# Design review: an antibody Fv against acyl carrier protein

Target, acyl carrier protein from Chloroflexus aurantiacus: MASPEMEERLRKIIVDQLGVEPEQVVPSASFTKDLNADSLDLVELIMSIEEEFGVEISDEEAEKIQTVADALNYLETHQSNE

Starting Fv: VH: QVQLQQSGPRLVRPSQTLSLTCAISGDSDSSLVPIDSWIRQSPSRGLEWLGRTFYVRKWYNDYAVSVKSRITVNPDTSRNQFTLQLNSVTPEDTALYYCARTEAERSGGGPQVFFYWGQGTLVTVSS VL: QSALTQPASVSGSPGQSITISCTGTSSDVGNLHNVNWYQQHPDKAPKVLLYERNYFPSGVSSRFSGSKSGNTASLTISGLQAEDQADYHCSSRAYENVTVFGGGTKLTVL

Folding the sequences together gives this model.
């Protein structure tokens, strides 16, 4: 289960990178269909997430991140708090 | 400033491959992501975006649905160029072809704005 | 049919204001975000006039302005001048394509 801190940090990245309203950034939101991200936006979003949370996301893993919930689930399972 | 100079044949036979090259010169801002596109224009279809290539840790391509099965856009960084290949052309591919560049900032959603255009190449597809 | 609909032509006299519309469909373009406008004189490549709702490249006259209401974006040209006679194209994102253009509007200055 993602922490409230993790969710807020992720929401801020998404708002800043995609230029959407915070209210649009709900777990079920699709980056492409609901938040209007194109391929460049997605690449830059993934890179911003990697930098903020100190993770490396492979291309295969990035393909599976289609919704806000997918990103939260990835971070919860792949982030060490070290 | 960035300048785009196009080259390639102006007459192509039906069923052949249309190939165009866009050479890039001038000073670019290294803090921006260059995104290189091909766009064509005809009286019946107006301006039509065809595809793009860009580099962010690796090369990416996006292609318009209408040409996706026939198009390739390739970068050539050693010559500071990028190319268009459009296979199996028909007379409906007759158009004025442009290369164009968008420069996007890394820290936010980049605009999909074509700031720089080549001079245009009129390509006729005819027997 | 283009995902962005523009009138085929508009006209005005010197000194007047005119407006060119660009209407999208929600099924093709979603919300009409980041509409860009291009001016194209005969035998020339298009040139961007404004993007992101009123950001202007260097050298573009303040007589150009953009607005949006619902799924229609508008380009307004005030103080119409002879050199404004050109084709005008809008563009926006589309769901399955990176960019789509409107059909273009020919502006005639009478």
């Amino acid at each position: 289960m993602a922490s409230p801190e993790m969710e807020e940090r992720l929401r801020k990245i998404i708002v800043d990178q995609l230029g959407v309203e915070p209210e649009q950034v709900v777990p079920s939101a699709s980056f492409t269909k609901d938040l209007n991200a194109d391929s460049l936006d997605l690449v830059e979003l993934i890179m911003s997430i990697e930098e903020e949370f100190g993770v490396e996301i492979s291309d295969e893993e990035a393909e599976k991140i289609q919704t806000v919930a997918d990103a939260l689930n990835y971070l919860e399972t792949h982030q060490s708090n070290e | 400033q960035v300048q785009l100079q196009q080259s390639g044949p102006r007459l192509v036979r039906p069923s052949q491959t249309l190939s165009l090259t866009c050479a890039i010169s001038g000073d670019s801002d290294s803090s921006l992501v260059p995104i290189d596109s091909w766009i064509r224009q005809s009286p019946s279809r107006g301006l039509e975006w065809l595809g793009r290539t860009f580099y962010v840790r690796k090369w990416y391509n996006d292609y318009a649905v209408s040409v996706k099965s026939r198009i390739t856009v390739n970068p050539d960084t050693s010559r500071n160029q990028f190319t268009l290949q459009l296979n199996s052309v028909t007379p409906e591919d007759t158009a004025l072809y442009y290369c164009a560049r968008t420069e996007a900032e890394r820290s936010g959603g980049g605009p999909q704005v074509f700031f720089y255009w080549g001079q245009g190449t009129l390509v006729t597809v005819s027997s | 049919q283009s995902a962005l609909t523009q009138p085929a032509s508009v006209s005005g006299s010197p000194g007047q204001s005119i407006t060119i519309s660009c209407t999208g469909t929600s099924s093709d373009v979603g919300n009409l975000h980041n509409v860009n406008w291009y001016q194209q004189h005969p035998d020339k490549a298009p040139k961007v006039l404004l993007y992101e709702r009123n950001y202007f490249p260097s050298g573009v006259s303040s007589r150009f302005s953009g607005s949006k209401s619902g799924n229609t974006a508008s380009l307004t040209i005030s103080g119409l001048q002879a050199e404004d006679q050109a084709d005008y194209h809008c563009s926006s994102r589309a769901y399955e394509n990176v960019t789509v253009f409107g059909g273009g509007t020919k502006l005639t200055v009478l």

The site centers on a helical stretch where hydrophobic Leu40, Val43 and Met47 lie among acidic Asp38, Asp41, Glu44 and Glu50. Gln17, Leu18, Asp59 and the loop around Asn36 border it.

Numbering is sequential along each chain. Binder residues are marked VH or VL, and unmarked residues are the target's. All structures and binding changes here are computed, not measured. Each step makes swaps in the parent, the best design so far.

## 1. VH Tyr60Ala and Gly109Arg

VH Tyr60 in CDR-H2 rests on Val43, and VH Gly109 in CDR-H3 grazes Gln17 and Asp41. The variant scores below the parent and cannot be placed reliably. Losing the aromatic cover over Val43 may contribute, though the swaps are not separated.

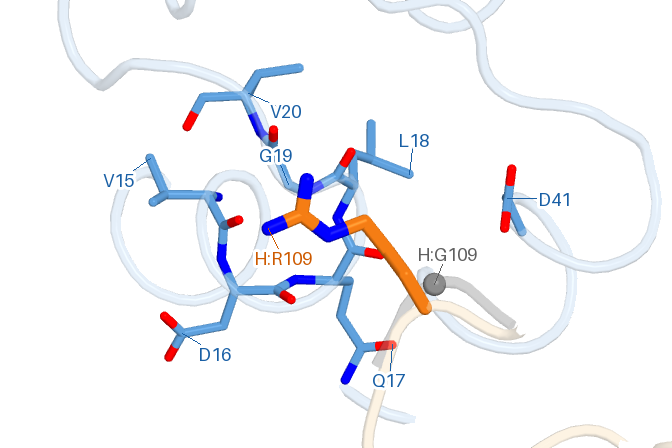
VH Gly109Arg overlaid on the parent's pose near Gln17 and Asp41, with the old residue gray, the new orange and the target blue. The close-ups each come from a single predicted structure, whose polar contacts are dashed; only those that persist from model to model count as bonds in the text.

## 2. VH Phe54Met and Arg106Lys

VH Phe54 in CDR-H2 lies against Leu40, while VH Arg106 in CDR-H3 brushes Gln17, Glu44 and Met47. Predicted affinity is far lower, with no dependable pose. Lysine keeps the charge, so the likelier cause is that flexible methionine replaces the flat ring poorly.

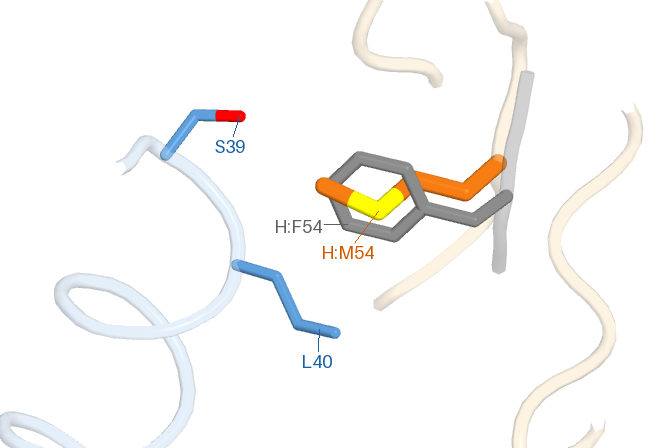
VH Phe54Met beside Ser39 and Leu40.

## 3. VH Val56Tyr and Arg57Glu, VL Arg93Ile

In CDR-H2, VH Val56 touches Val43 and Met47, and VH Arg57 lies along Met47 and pairs with Glu50. VL Arg93 in CDR-L3 bonds to Asp41 and the Asn36 backbone. By the model, this variant is far less likely to bind, and its placement is uncertain. Repulsion from Glu50 and crowding by tyrosine are both plausible.

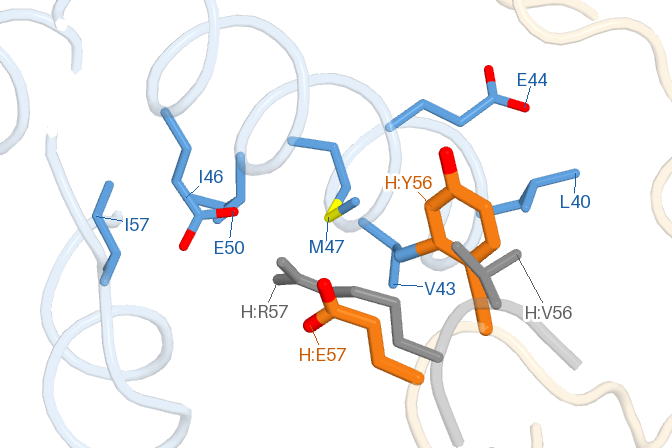
VH Val56Tyr and Arg57Glu near Val43, Met47 and Glu50.

## 4. VH Arg52Tyr, Phe54Tyr and Ser107Thr

VH Arg52 in CDR-H2 forms a salt bridge with Asp38 and a hydrogen bond to Ser39. VH Phe54 covers Leu40, and VH Ser107 in CDR-H3 skims Gln17. The set is predicted to be strongly deleterious. No reliable pose emerges, perhaps because a charge pair disappears while a hydroxyl arrives beside hydrophobic Leu40.

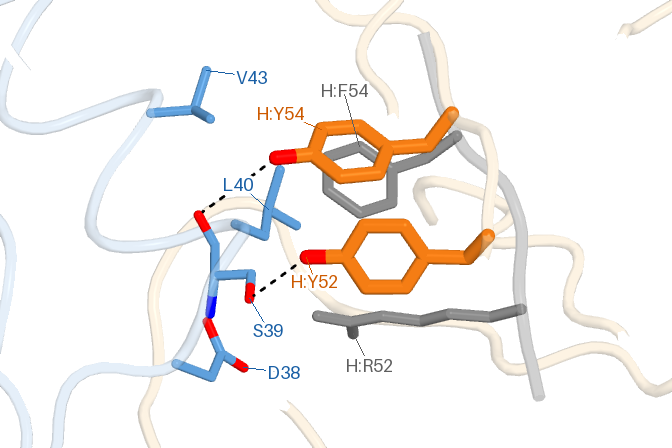
VH Arg52Tyr and Phe54Tyr near Asp38, Ser39 and Leu40.

## 5. VH Arg52Met and Phe54Ile, VL Arg93Val

VH Arg52 and VL Arg93 pair with Asp38 and Asp41 respectively, and VH Phe54 meets Leu40. The modelled interaction gets much weaker, leaving the pose unresolved. Aliphatic side chains cannot replace salt bridges, and losing the ring may add to the cost.

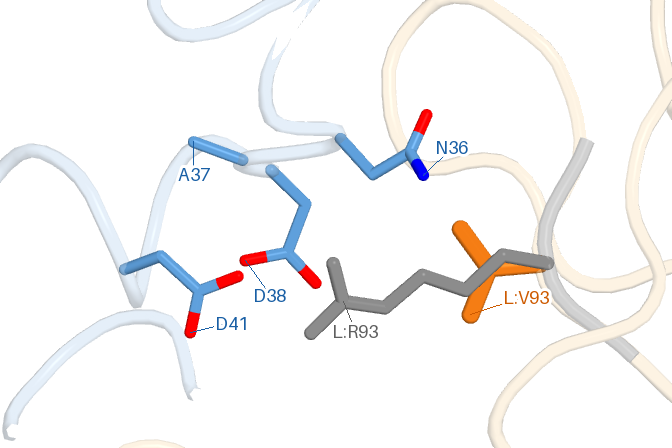
VL Arg93Val overlaid on the parent's pose near Asn36, Asp38 and Asp41.

## 6. VH Arg106Leu and Gln112Asn, VL Tyr95Val

VH Arg106 makes only glancing contacts, VH Gln112 in CDR-H3 has no stable partner, and VL Tyr95 in CDR-L3 leans on Lys33. The combination is predicted to be roughly neutral, so the starting design remains the parent.

VH Leu106 settles on Met47, and the VH Ser107 backbone bonds to Gln17. Losses may offset these gains: VL Val95 leaves Lys33, VH Val56 leaves Met47, and VH Lys58 loses its salt bridge to Asp59.

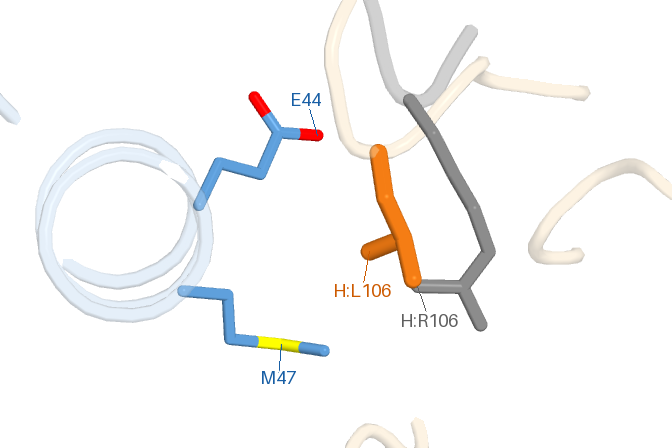
VH Arg106Leu beside Glu44 and Met47.

## 7. VH Ser107Gly and Gln112Ile

VH Ser107 only skims Gln17, and VH Gln112 holds no lasting contact. The variant scores above the parent and replaces it.

The VH Gly107 backbone hydrogen-bonds to Glu44, and new salt bridges join VH Arg106 to Glu44 and VL Arg93 to Asp38. VH Ile112 just reaches Asp38. Glycine's flexibility may let the loop fit the helix more closely, but neither swap is tested alone.

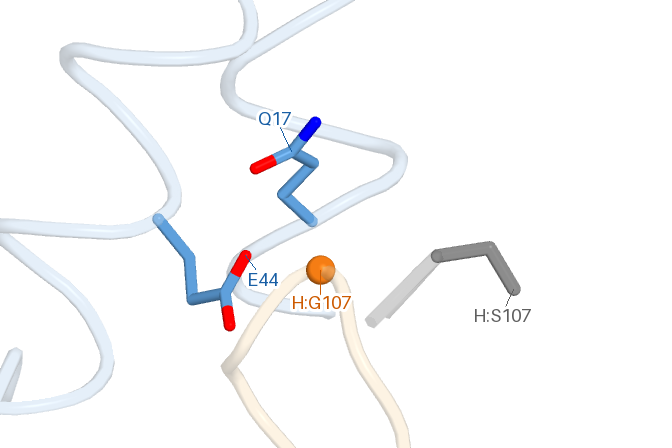
VH Ser107Gly with Gln17 and Glu44.

## 8. VH Arg52Gly and Phe54Ser

VH Arg52 holds Asp38 and Ser39, while VH Phe54 presses on Ser39 and Leu40. Predicted affinity is much lower, and no trustworthy pose results. Such small residues presumably leave both the acid and the hydrophobic patch without partners.

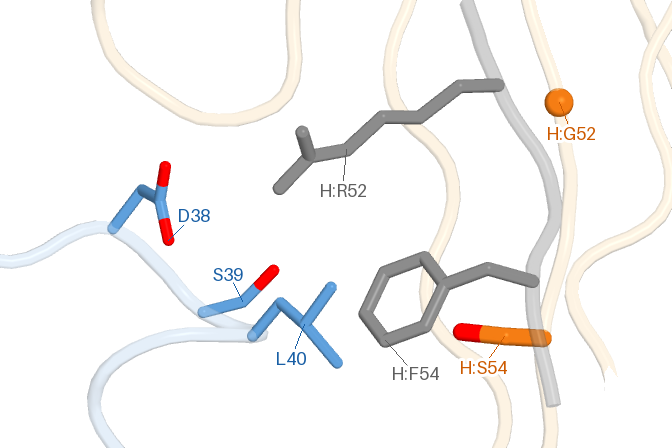
VH Arg52Gly and Phe54Ser near Asp38, Ser39 and Leu40.

## 9. VH Ala104Lys, Gly109Arg and Gly110Thr

In CDR-H3, VH Ala104 grazes Leu40 and VH Gly110 grazes Asp41. The VH Gly109 backbone bonds to Gln17 and Asp41. The modelled interaction gets stronger, and all three swaps carry forward.

VH Lys104 lies across Leu40 and pairs with Glu44, which VH Arg106 releases. VH Arg109 keeps the Gln17 bond and reaches Leu18 and Asn36. VH Thr110 touches Asp38 and bonds to Asp41 through both backbone and hydroxyl. VH Ile35 and VH Val56 also close on Leu40. The gain probably comes from supplying donors to the acids while covering the leucines. VH Gly109Arg also appears in step 1, so it is not harmful in every setting.

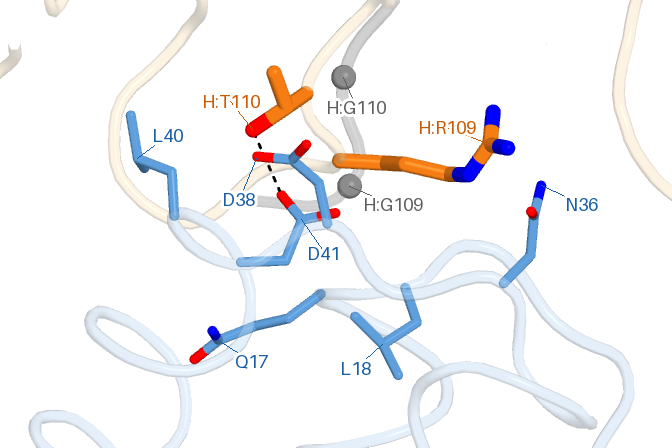
VH Gly109Arg and Gly110Thr among Gln17, Leu18, Asn36, Asp38 and Asp41.

## 10. VH Arg109Asn, VL His33Ser and Val98Arg

VH Arg109 spans Leu18 and Asn36, VL His33 in CDR-L1 hydrogen-bonds to Asn36, and VL Val98 in CDR-L3 has no regular contact. By the model, the variant is less likely to bind.

Both shortened side chains leave Asn36, VH Thr110 loses its Asp41 bonds, and VL Arg98 finds no partner. Rearranged salt bridges and a new backbone bond to Gln17 apparently do not compensate.

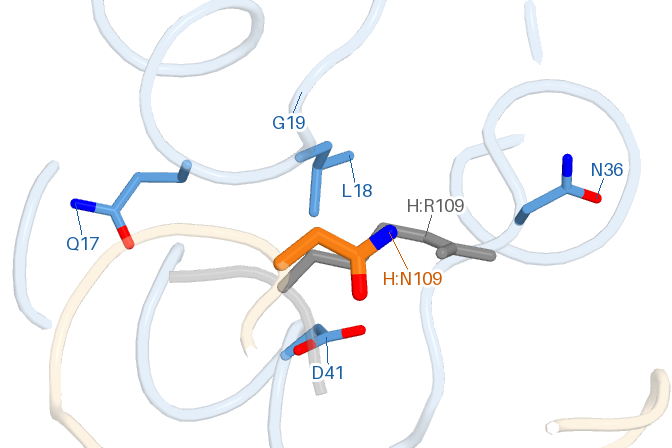
VH Arg109Asn near Gln17, Leu18 and Asn36.

## 11. VH Val56Ala and Lys104Arg, VL Arg93Lys

VH Val56 nestles among Leu40, Val43 and Met47, VH Lys104 pairs with Glu44, and VL Arg93 now bonds to Asn36 and the Ala37 backbone. The variant scores far below the parent.

VH Ala56 reaches only Val43, and VH Arg104 touches Glu44 without a salt bridge. VL Lys93 pairs with Asp41, while VH Thr110 loses its bonds there. Thinner packing and altered polar geometry probably matter, even with charge conserved.

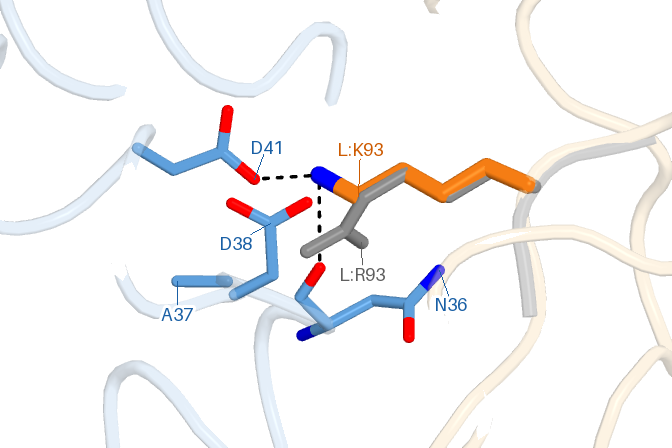
VL Arg93Lys near Asn36 and Asp41, with the parent overlaid on the new pose.

## 12. VH Phe54Ile, Arg57His and Gly108Arg

VH Phe54 covers Leu40, VH Arg57 engages Met47 and Glu50, and VH Gly108 in CDR-H3 brushes Gln17, Asp41 and Glu44. These swaps are predicted to be highly deleterious.

VH Ile54 still meets Leu40, but VH Val56 slips off it, and VH His57 loses Glu50. A new bond from VH Arg108 to the Asp16 backbone seems too little to repay the loosened CDR-H2.

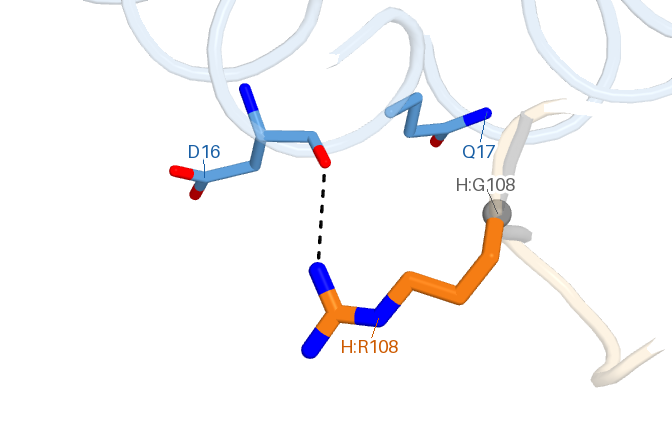
VH Gly108Arg beside Asp16 and Gln17.

## 13. VH Val56Ile and Arg106Ile, VL Val98Lys

VH Val56 sits on the hydrophobic patch, VH Arg106 grazes Glu44, and VL Val98 lacks a steady partner. Predicted affinity ends up far lower.

VH Ile106 gains packing against Glu44 and Met47, and VL Lys98 reaches Asp38. However, VH Ile56 misses Leu40 and VH Thr110 loses its Asp41 bonds, suggesting that these central contacts outweigh the added ones.

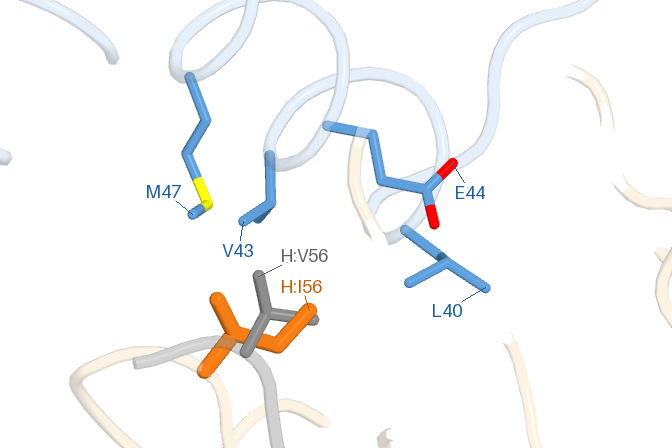
VH Val56Ile among Leu40, Val43 and Met47.

## 14. VH Arg57Trp and Ile112Lys, VL Arg93Asn

VH Arg57 contacts Met47 and Glu50, VH Ile112 rests on Asp38, and VL Arg93 holds Asn36 and Ala37. The modelled interaction gets weaker.

VH Lys112 pairs with Asp38 and Asp41, but VH Trp57 trades the old contacts for Asp59. Packing on Asn36 thins, VH Val56 leaves Leu40, and VH Thr110 loses its backbone bond to Asp41. Together these losses likely exceed the value of the new salt bridges.

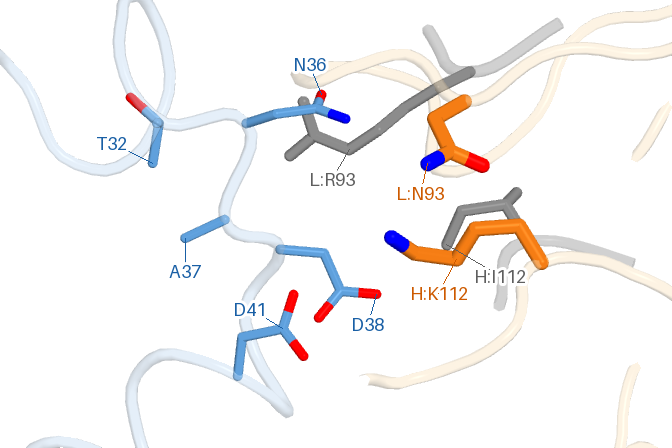
VL Arg93Asn and VH Ile112Lys near Asn36, Asp38 and Asp41.

## 15. VH Lys58Arg, VL Arg93Leu and Thr99Val

VH Lys58 in CDR-H2 pairs with Asp59, VL Arg93 bonds to Asn36 and Ala37, and VL Thr99 in CDR-L3 has no persistent contact. The set is predicted to be beneficial and is kept.

VH Arg58 retains Asp59, VL Leu93 only brushes Asn36 and Asp38, and VL Val99 stays unengaged. These contacts do not explain the gain, which may be indirect: VH Lys104 adds a salt bridge to Asp41, VL Asn31 meets Asn36, and VL Leu32 meets Leu35.

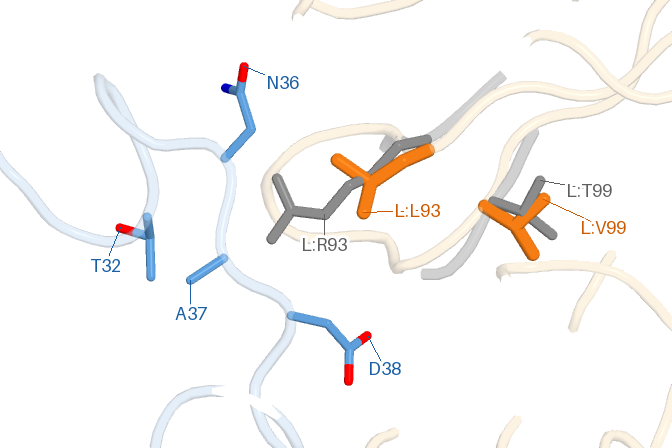
VL Arg93Leu and Thr99Val with Thr32, Asn36, Ala37 and Asp38.

## The resulting design

The best design comes from step 15, includes the swaps of steps 7 and 9, and scores far above the start.

Final Fv: VH: QVQLQQSGPRLVRPSQTLSLTCAISGDSDSSLVPIDSWIRQSPSRGLEWLGRTFYVRRWYNDYAVSVKSRITVNPDTSRNQFTLQLNSVTPEDTALYYCARTEKERGGRTPIVFFYWGQGTLVTVSS VL: QSALTQPASVSGSPGQSITISCTGTSSDVGNLHNVNWYQQHPDKAPKVLLYERNYFPSGVSSRFSGSKSGNTASLTISGLQAEDQADYHCSSLAYENVVVFGGGTKLTVL

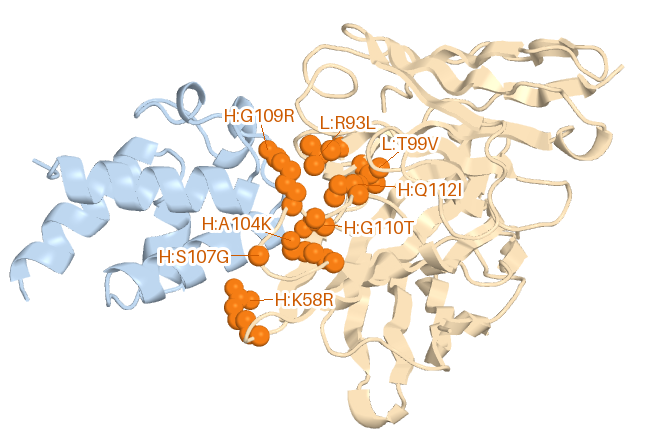
The final complex, with the target pale blue, the binder pale orange and the changed side chains as orange spheres.

## What this target wants

The predictions favor hydrophobic cover over Leu40, Val43 and Met47, ringed by positive charge. CDR-H2 supplies the cover through aromatic VH Phe54 and VH Tyr60 and compact VH Val56, while arginines at VH 52, 57 and 58 meet Asp38, Glu50 and Asp59.

In CDR-H3, they favor VH Lys104 between Asp41 and Glu44, flexible VH Gly107, long VH Arg109 over Leu18, VH Thr110 donating hydrogen bonds to Asp41, and VH Ile112 against Asp38. CDR-L1 holds the Asn36 loop, and in this setting VL 93 need not be charged.

The model argues against replacing VH Arg52, Phe54, Val56 or Arg57, even conservatively, and against adding contacts at the expense of the bonds between VH Thr110 and Asp41. Because every step combines swaps, each single-position preference remains an inference.